A binder for this site on an O-methyltransferase had to solve a mixed chemical problem: exposed leucines lay among the charged side chains of the target's helices, with polar loops at the edges. Covering nonpolar surface is generally favorable, but burying a charge without a partner is costly. All structures and binding effects described here were computed, not measured.

Target sequence: MLKTEQLSLARQMDLVFKELQEELSGLSSGTVFVQIRNNVIGKFGIRHNPLSGRSGTFTDKGEGLTAGQLSSFRLMALESLKFKRRWTHGEISYEFAVRQDIVMVDAVMESNYNMANLMIRYPRNTQAETDHYCG

Starting binder, 67 residues: STLYFKKKTSMRQALLIAMIYIFDNEVESTTIDVGGERFRVSLDLIDDLLNNDDEDSFYELLKKANQ

Co-folded model of the target and the binder:
């Protein structure tokens, strides 16, 4: 097994949740996202759910995640990484909401690819030059 | 302090829970007991294992690291 200097994605994700835990304790729903490039989390944060206004007021927020709910969310996020272990570029979004004292989490994975890299493999003009050398 | 897991618990899950424990308690390592077999793990060892895409090898690698 070749040792690397890079923290595992799981450890990086755990650091994300540790950083966000105080803010999450004030939210009962929303989305935690991480943007990944070459198995390194760069940008991360919370996409807050829309505030709903009606008749001149906005709805008050409910209670935030309990410590137990946060622990459950944290573990679910770590477990989700088994479904895609190697990332060149992409984002994972964890849509969460509390229902009946249980935090429910939907993990949404977006993998991004670059058409420019594809065009390098299928060049129109460069392919004509390579035909000069046969055998 | 030893973290106890049932035989059905995957090694990956046991390692993730151990990582959380080590991090939260600011210790250098912990012992996991999976179905009666014990392994000492650290954050560095867990990182090395999780960076390896071959979960089927985790048991043998843990045994090797604990020799």
């Amino acid at each position: 097994m070749l040792k690397t200097e890079q923290l595992s994605l799981a450890r990086q994700m755990d650091l994300v949740f540790k950083e966000l835990q105080e803010e999450l304790s004030g939210l009962s729903s929303g989305t935690v996202f991480v943007q990944i490039r070459n198995n390194v989390i760069g940008k991360f944060g919370i996409r807050h759910n829309p505030l709903s206004g009606r008749s001149g007021t906005f709805t008050d927020k409910g209670e935030g995640l309990t410590a137990g709910q946060l622990s459950s969310f944290r573990l679910m996020a770590l477990e989700s990484l088994k479904f895609k272990r190697r990332w060149t570029h992409g984002e994972i979004s964890y849509e969460f909401a509390v229902r009946q004292d249980i935090v429910m989490v939907d993990a949404v994975m977006e993998s991004n690819y670059n058409m420019a890299n594809l065009m390098i493999r299928y060049p129109r003009n460069t392919q004509a030059e390579t035909d000069h050398y046969c055998g | 302090s030893t973290l106890y897991f049932k035989k059905k618990t995957s090694m990956r899950q046991a390692l993730l829970i151990a990582m959380i424990y080590i991090f939260d308690n600011e210790v250098e390592s912990t012992t996991i007991d999976v179905g009666g077999e014990r392994f000492r793990v650290s954050l560095d060892l867990i990182d090395d294992l999780l960076n390896n895409d071959d979960e089927d090898s985790f048991y043998e690698l843990l045994k090797k690291a604990n020799q």

In the starting model, the binder's first helix laid Leu16, Met19 and Ile20 against target Leu78, while its Arg12 and Asp24 paired with target Glu79 and Arg74. The second helix met target Ser8 and Arg11, and the third reached target Arg85. Each variant was made from, and compared with, the best design so far, called the template.

The mutation D47Y gave a large predicted loss. Binder Asp47, on the second helix, had hydrogen-bonded to the side chain and backbone of target Ser8 and formed a salt bridge with target Arg11. The variant could not be placed reliably, plausibly because a bulky, neutral ring cannot do a carboxylate's work.

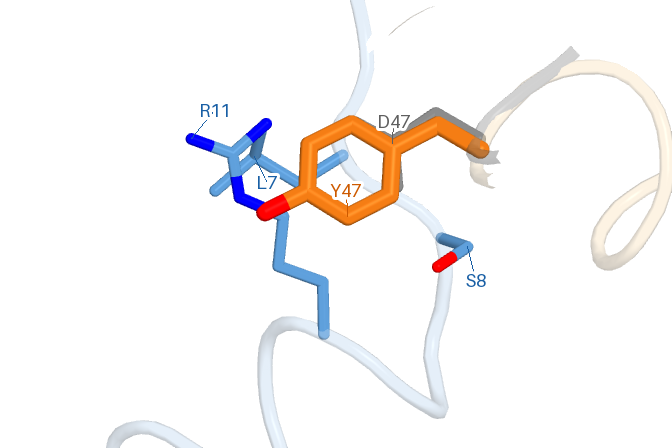
D47Y overlaid on the template's pose near target Leu7, Ser8 and Arg11, with the old side chain gray, the new one orange and target residues blue. In every panel, a dashed line is a polar contact in that particular model; the description keeps to bonds found in a majority of the models.

With L43F and L50M together, computed binding went down sharply. These second-helix leucines had rested against target Arg11 and Ser8, respectively. No dependable complex emerged, and neither mutation could be blamed alone.

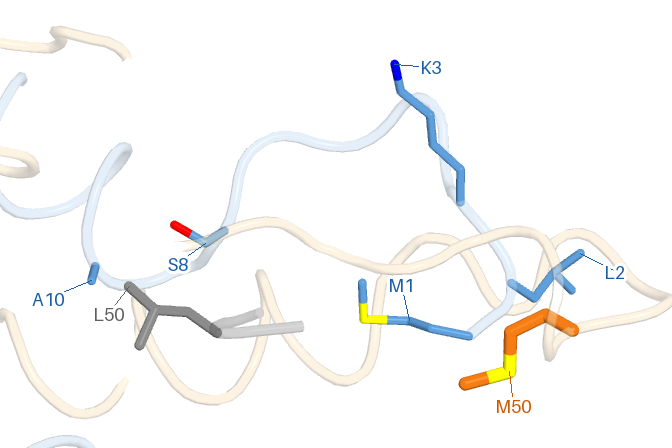
L50M overlaid on the template's pose near target Ser8 and Ala10.

A variant carrying Q13I, I20M and D54E was predicted to bind better and became the template. Binder Met20 kept isoleucine's contacts with target Arg74 and Leu78 and added target Leu75, which binder Ile17 now also touched. Binder position 13 still only grazed target Glu79, and loop position 54 made no lasting contact. Broader nonpolar packing was thus a likely, though unisolated, cause.

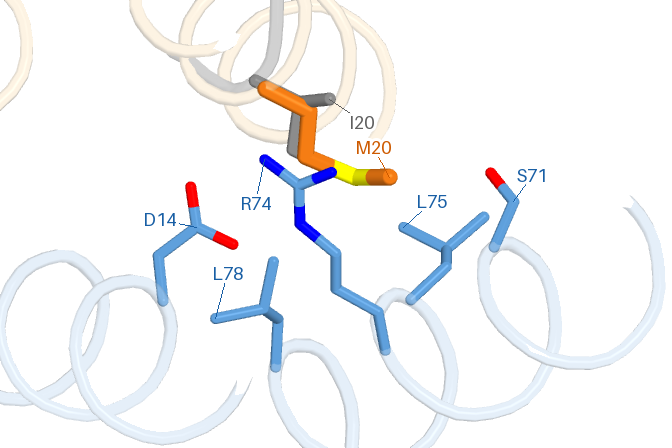
I20M beside target Arg74, Leu75 and Leu78.

Combining M19V, D24E and D47I was expected to hurt greatly. Binder Met19 had lain among target Ala10, Arg11, Asp14 and Leu78, and both binder aspartates had made salt bridges. Valine's shorter reach or the lost charge at 47 may have mattered, but the model was too uncertain to tell.

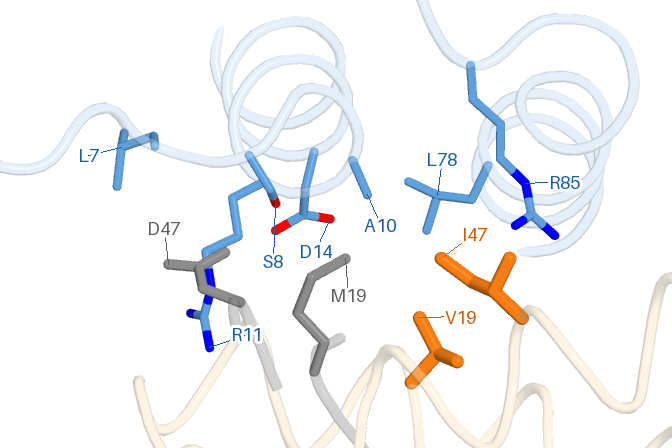
M19V and D47I with target Ser8, Arg11, Asp14 and Leu78.

Computed binding fell with D53Y. In the binder's loop, Asp53 had formed a salt bridge with target Arg86, whereas tyrosine merely brushed target Arg85. New contacts elsewhere, including a bridge from binder Glu54 to target Arg85, apparently did not compensate.

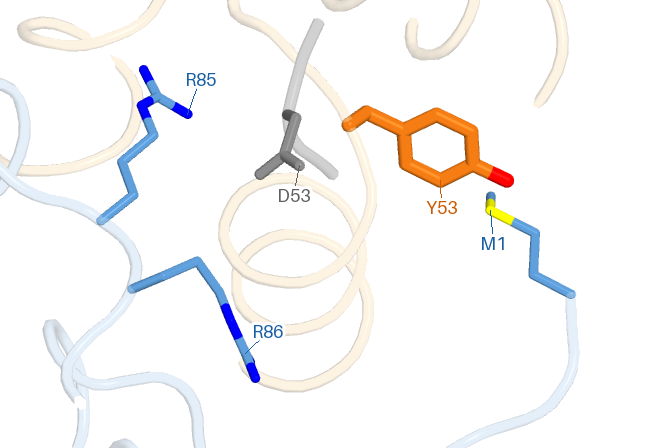
D53Y near target Arg85 and Arg86.

The pair I13F and D24N produced a predicted loss. Binder Phe13 gained packing against target Leu75, but Asn24 traded salt bridges with target Lys18 and Arg74 for a hydrogen bond to the latter. A neutral amide may have suited this basic patch less well.

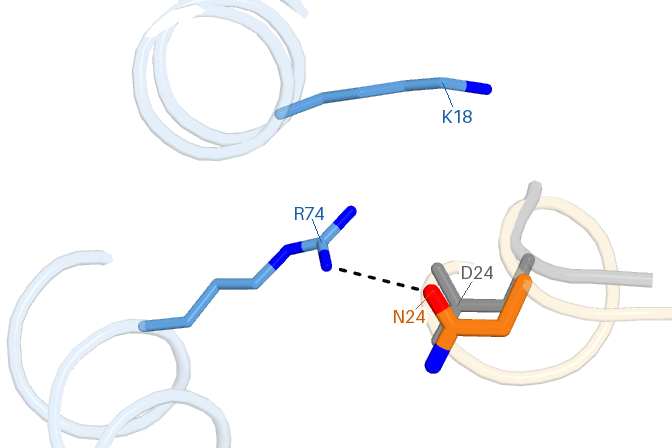
D24N facing target Lys18 and Arg74.

The L50Y variant was predicted to bind far worse. Binder Leu50 had only skimmed target Ser8 and Ala10, and the variant had no reliable placement, so the contacts did not explain so large an effect.

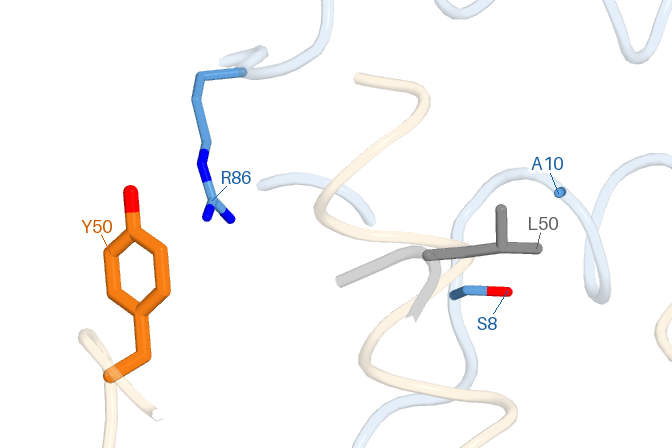
L50Y overlaid on the template's pose near target Ser8, Ala10 and Arg86.

R12I with L16K sent computed binding steeply down. Binder Arg12 had paired with target Glu79 and leaned on target Lys82, while binder Leu16 had covered target Leu78 and Glu79. No trustworthy complex was obtained; removing a salt bridge while putting a charge against leucine was a plausible cause.

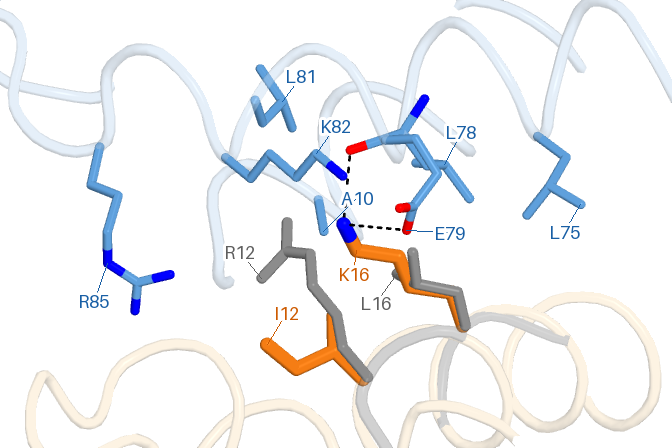
R12I and L16K with target Leu78, Glu79 and Lys82.

M20F and F23L together brought a large predicted loss. Binder Phe20 retained methionine's partners and added target Asp14, but Leu23 gave up close packing against target Asp14, Leu15 and Lys18. Binder Ile17 also lost target Leu75, and binder Met19 lost target Asp14, suggesting that the first helix sat less well.

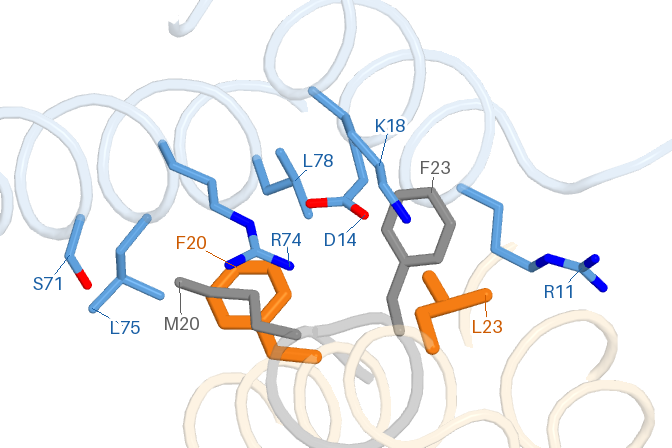
M20F and F23L among target Asp14, Lys18, Arg74 and Leu78.

F23L alone left computed binding about the same, and the template was kept. Leucine touched target Asp14 but not target Leu15 or Lys18, and the bridge from binder Asp24 to that lysine disappeared. Those contacts therefore seemed dispensable, and the preceding loss pointed to M20F, alone or in combination.

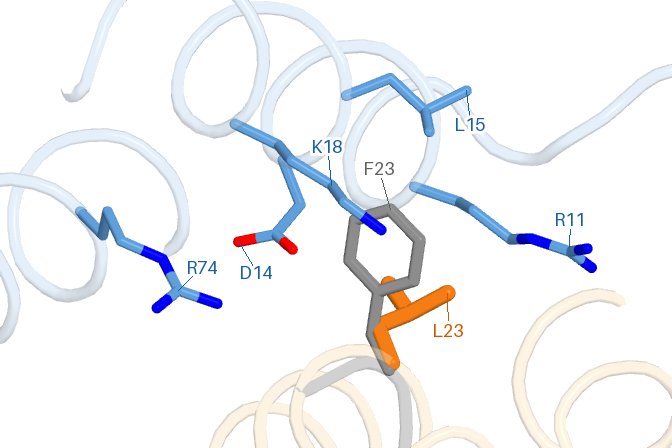
F23L beside target Asp14, Leu15 and Lys18.

The set F23A, D47N and E55D was expected to hurt severely. It removed the binder's ring at 23, neutralized its partner for target Arg11 and shortened its third-helix partner for target Arg85. Without a credible model of the complex, these effects could not be separated.

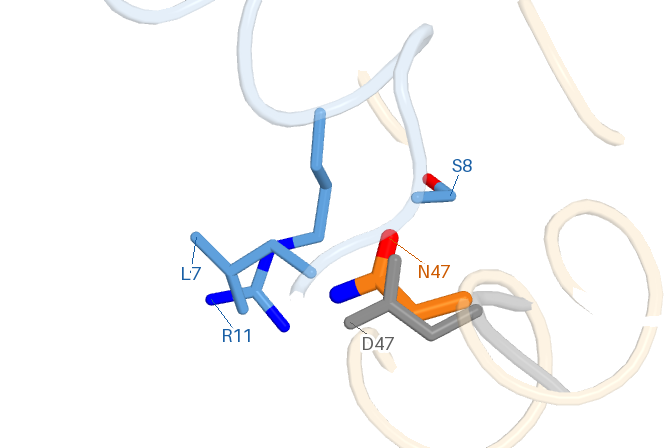
D47N overlaid on the template's pose near target Leu7, Ser8 and Arg11.

A variant with F23L, D24Y and D53S was predicted to bind much worse, and its placement was uncertain. Since F23L alone had been tolerated, suspicion fell on replacing the binder aspartates, which had paired with target Lys18, Arg74 and Arg86.

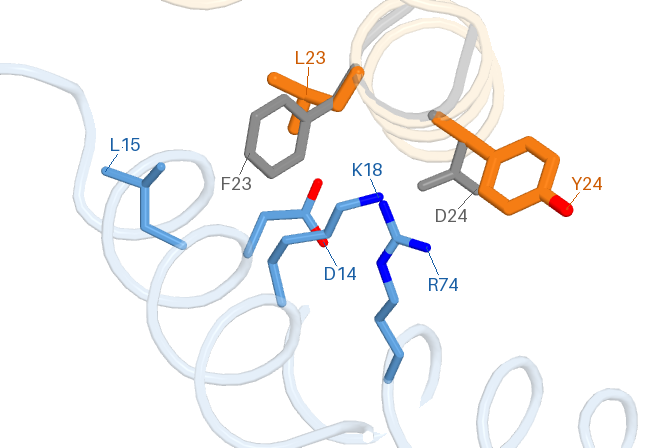
F23L and D24Y overlaid on the template's pose near target Asp14, Lys18 and Arg74.

F23A alone yielded a predicted gain and was carried forward as the template. Alanine only grazed target Asp14, Lys18 and Arg74, while binder Asp47 gained packing against target Ser8. Perhaps the rigid ring had been an awkward fit in this charged neighborhood. The result also implicated D47N or E55D in the earlier loss that included F23A.

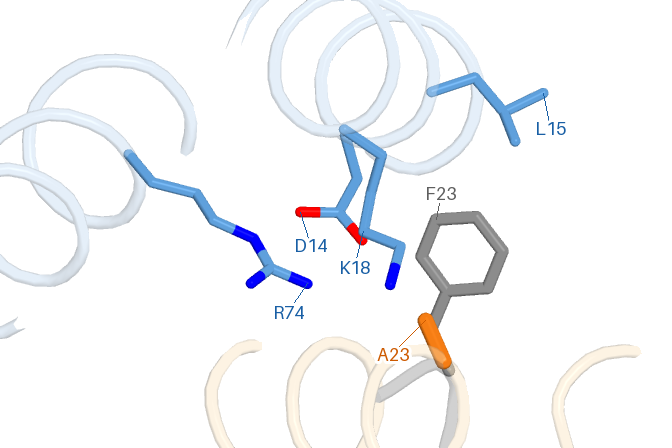
F23A beside target Asp14, Leu15, Lys18 and Arg74.

Computed binding dropped far with M19Y and D24E. Tyrosine may have been too bulky for the space binder Met19 occupied between target Arg11 and Leu78, or glutamate too long for the salt bridges of binder Asp24. No reliable structure distinguished these possibilities.

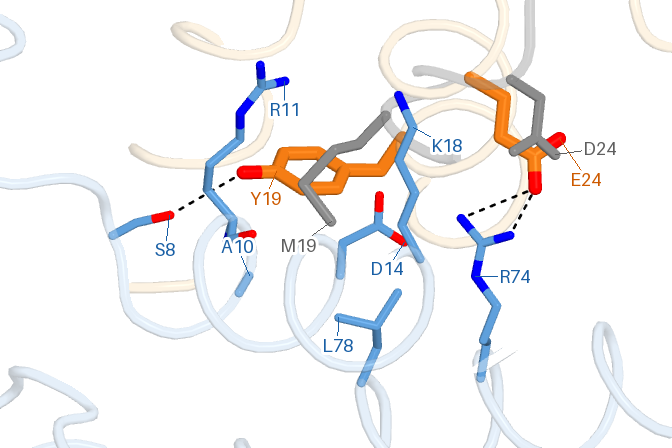
M19Y and D24E with target Arg11, Lys18, Arg74 and Leu78.

For D47H with D53Q, the predicted loss was large. Binder Asp47 had held target Ser8 and Arg11, and binder Asp53 had made a backbone hydrogen bond with target Arg85. The new contacts could not be established, but the outcome matched every other replacement of Asp47.

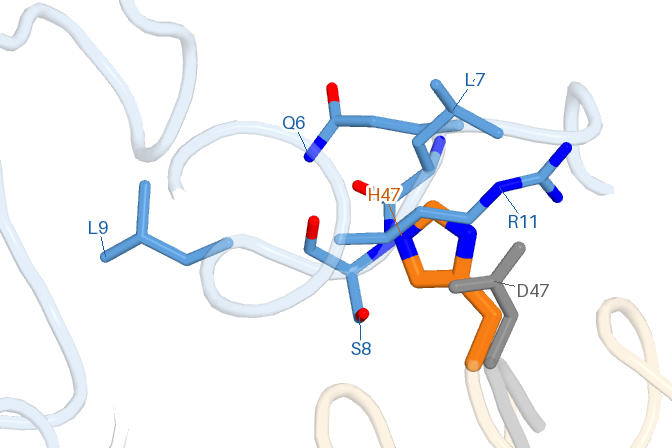
D47H overlaid on the template's pose near target Ser8 and Arg11.

Together, I13E, M20I and A23D were expected to hurt badly. Binder Asp23 formed salt bridges with target Lys18 and Arg74 but sat close to target Asp14, and binder Glu13 approached target Glu79. Binder Ile20 lost target Leu75 and a backbone hydrogen bond with target Arg74. Repulsion between acids and reduced packing probably outweighed the new bridges.

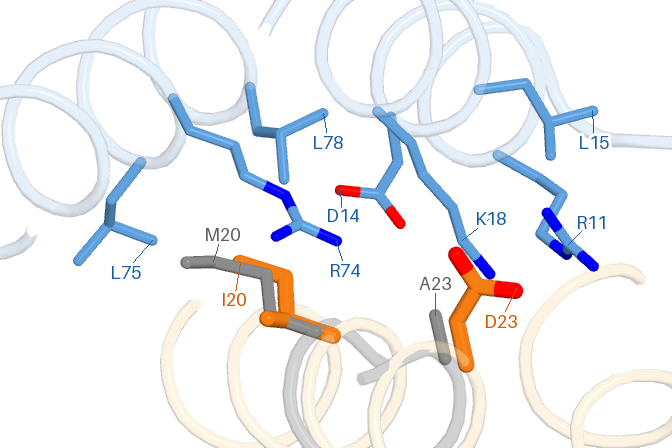
M20I and A23D among target Asp14, Lys18, Arg74 and Leu75.

With A23M and L43H, computed binding went up, and both mutations entered the template. Binder Met23 restored packing against target Asp14, Leu15 and Lys18, perhaps fitting more easily than a ring because it is flexible. Binder His43 kept leucine's contact with target Arg11 and added a hydrogen bond. Either could have supplied the gain, which came although binder Asp24 lost its bridge to target Lys18.

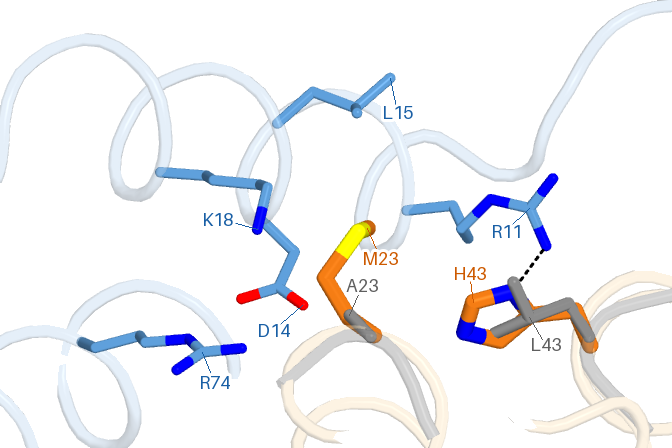
A23M and L43H with target Arg11, Asp14, Leu15 and Lys18.

This variant was the best overall. It carried Q13I, I20M, F23M, L43H and D54E, had a confidently modelled interface, and was predicted to bind far better than the starting design.

Final binder: STLYFKKKTSMRIALLIAMMYIMDNEVESTTIDVGGERFRVSHDLIDDLLNNDEEDSFYELLKKANQ

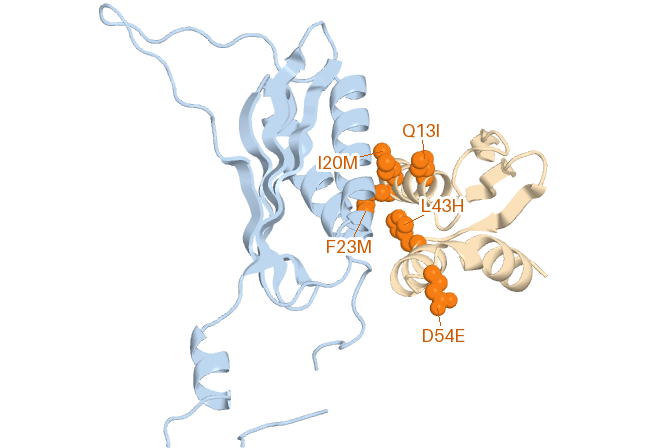
The final complex, with the target pale blue, the binder pale orange and side chains that differ from the start as orange spheres.

Overall, the predictions favored a nonpolar binder face of Leu16, Ile17, Met19 and Met20 over target Leu75 and Leu78, with flexible methionine apparently suiting position 20 best. At binder position 23, alanine was preferred to phenylalanine, and methionine did well alongside His43, a hydrogen-bonding partner for target Arg11.

Around that face, they favored complementary charges. The clearest case was binder Asp47 against target Ser8 and Arg11, supported by binder Arg12 against target Glu79, binder Asp24 against target Arg74, and binder Asp53 and Glu55 near target Arg85. Single mutations argued against tyrosine at binder positions 47, 50 and 53. Combined mutations argued, less decisively, against neutralizing the salt bridges, adding rings at 19 or 20, charging position 16, or placing acids beside target Asp14 and Glu79.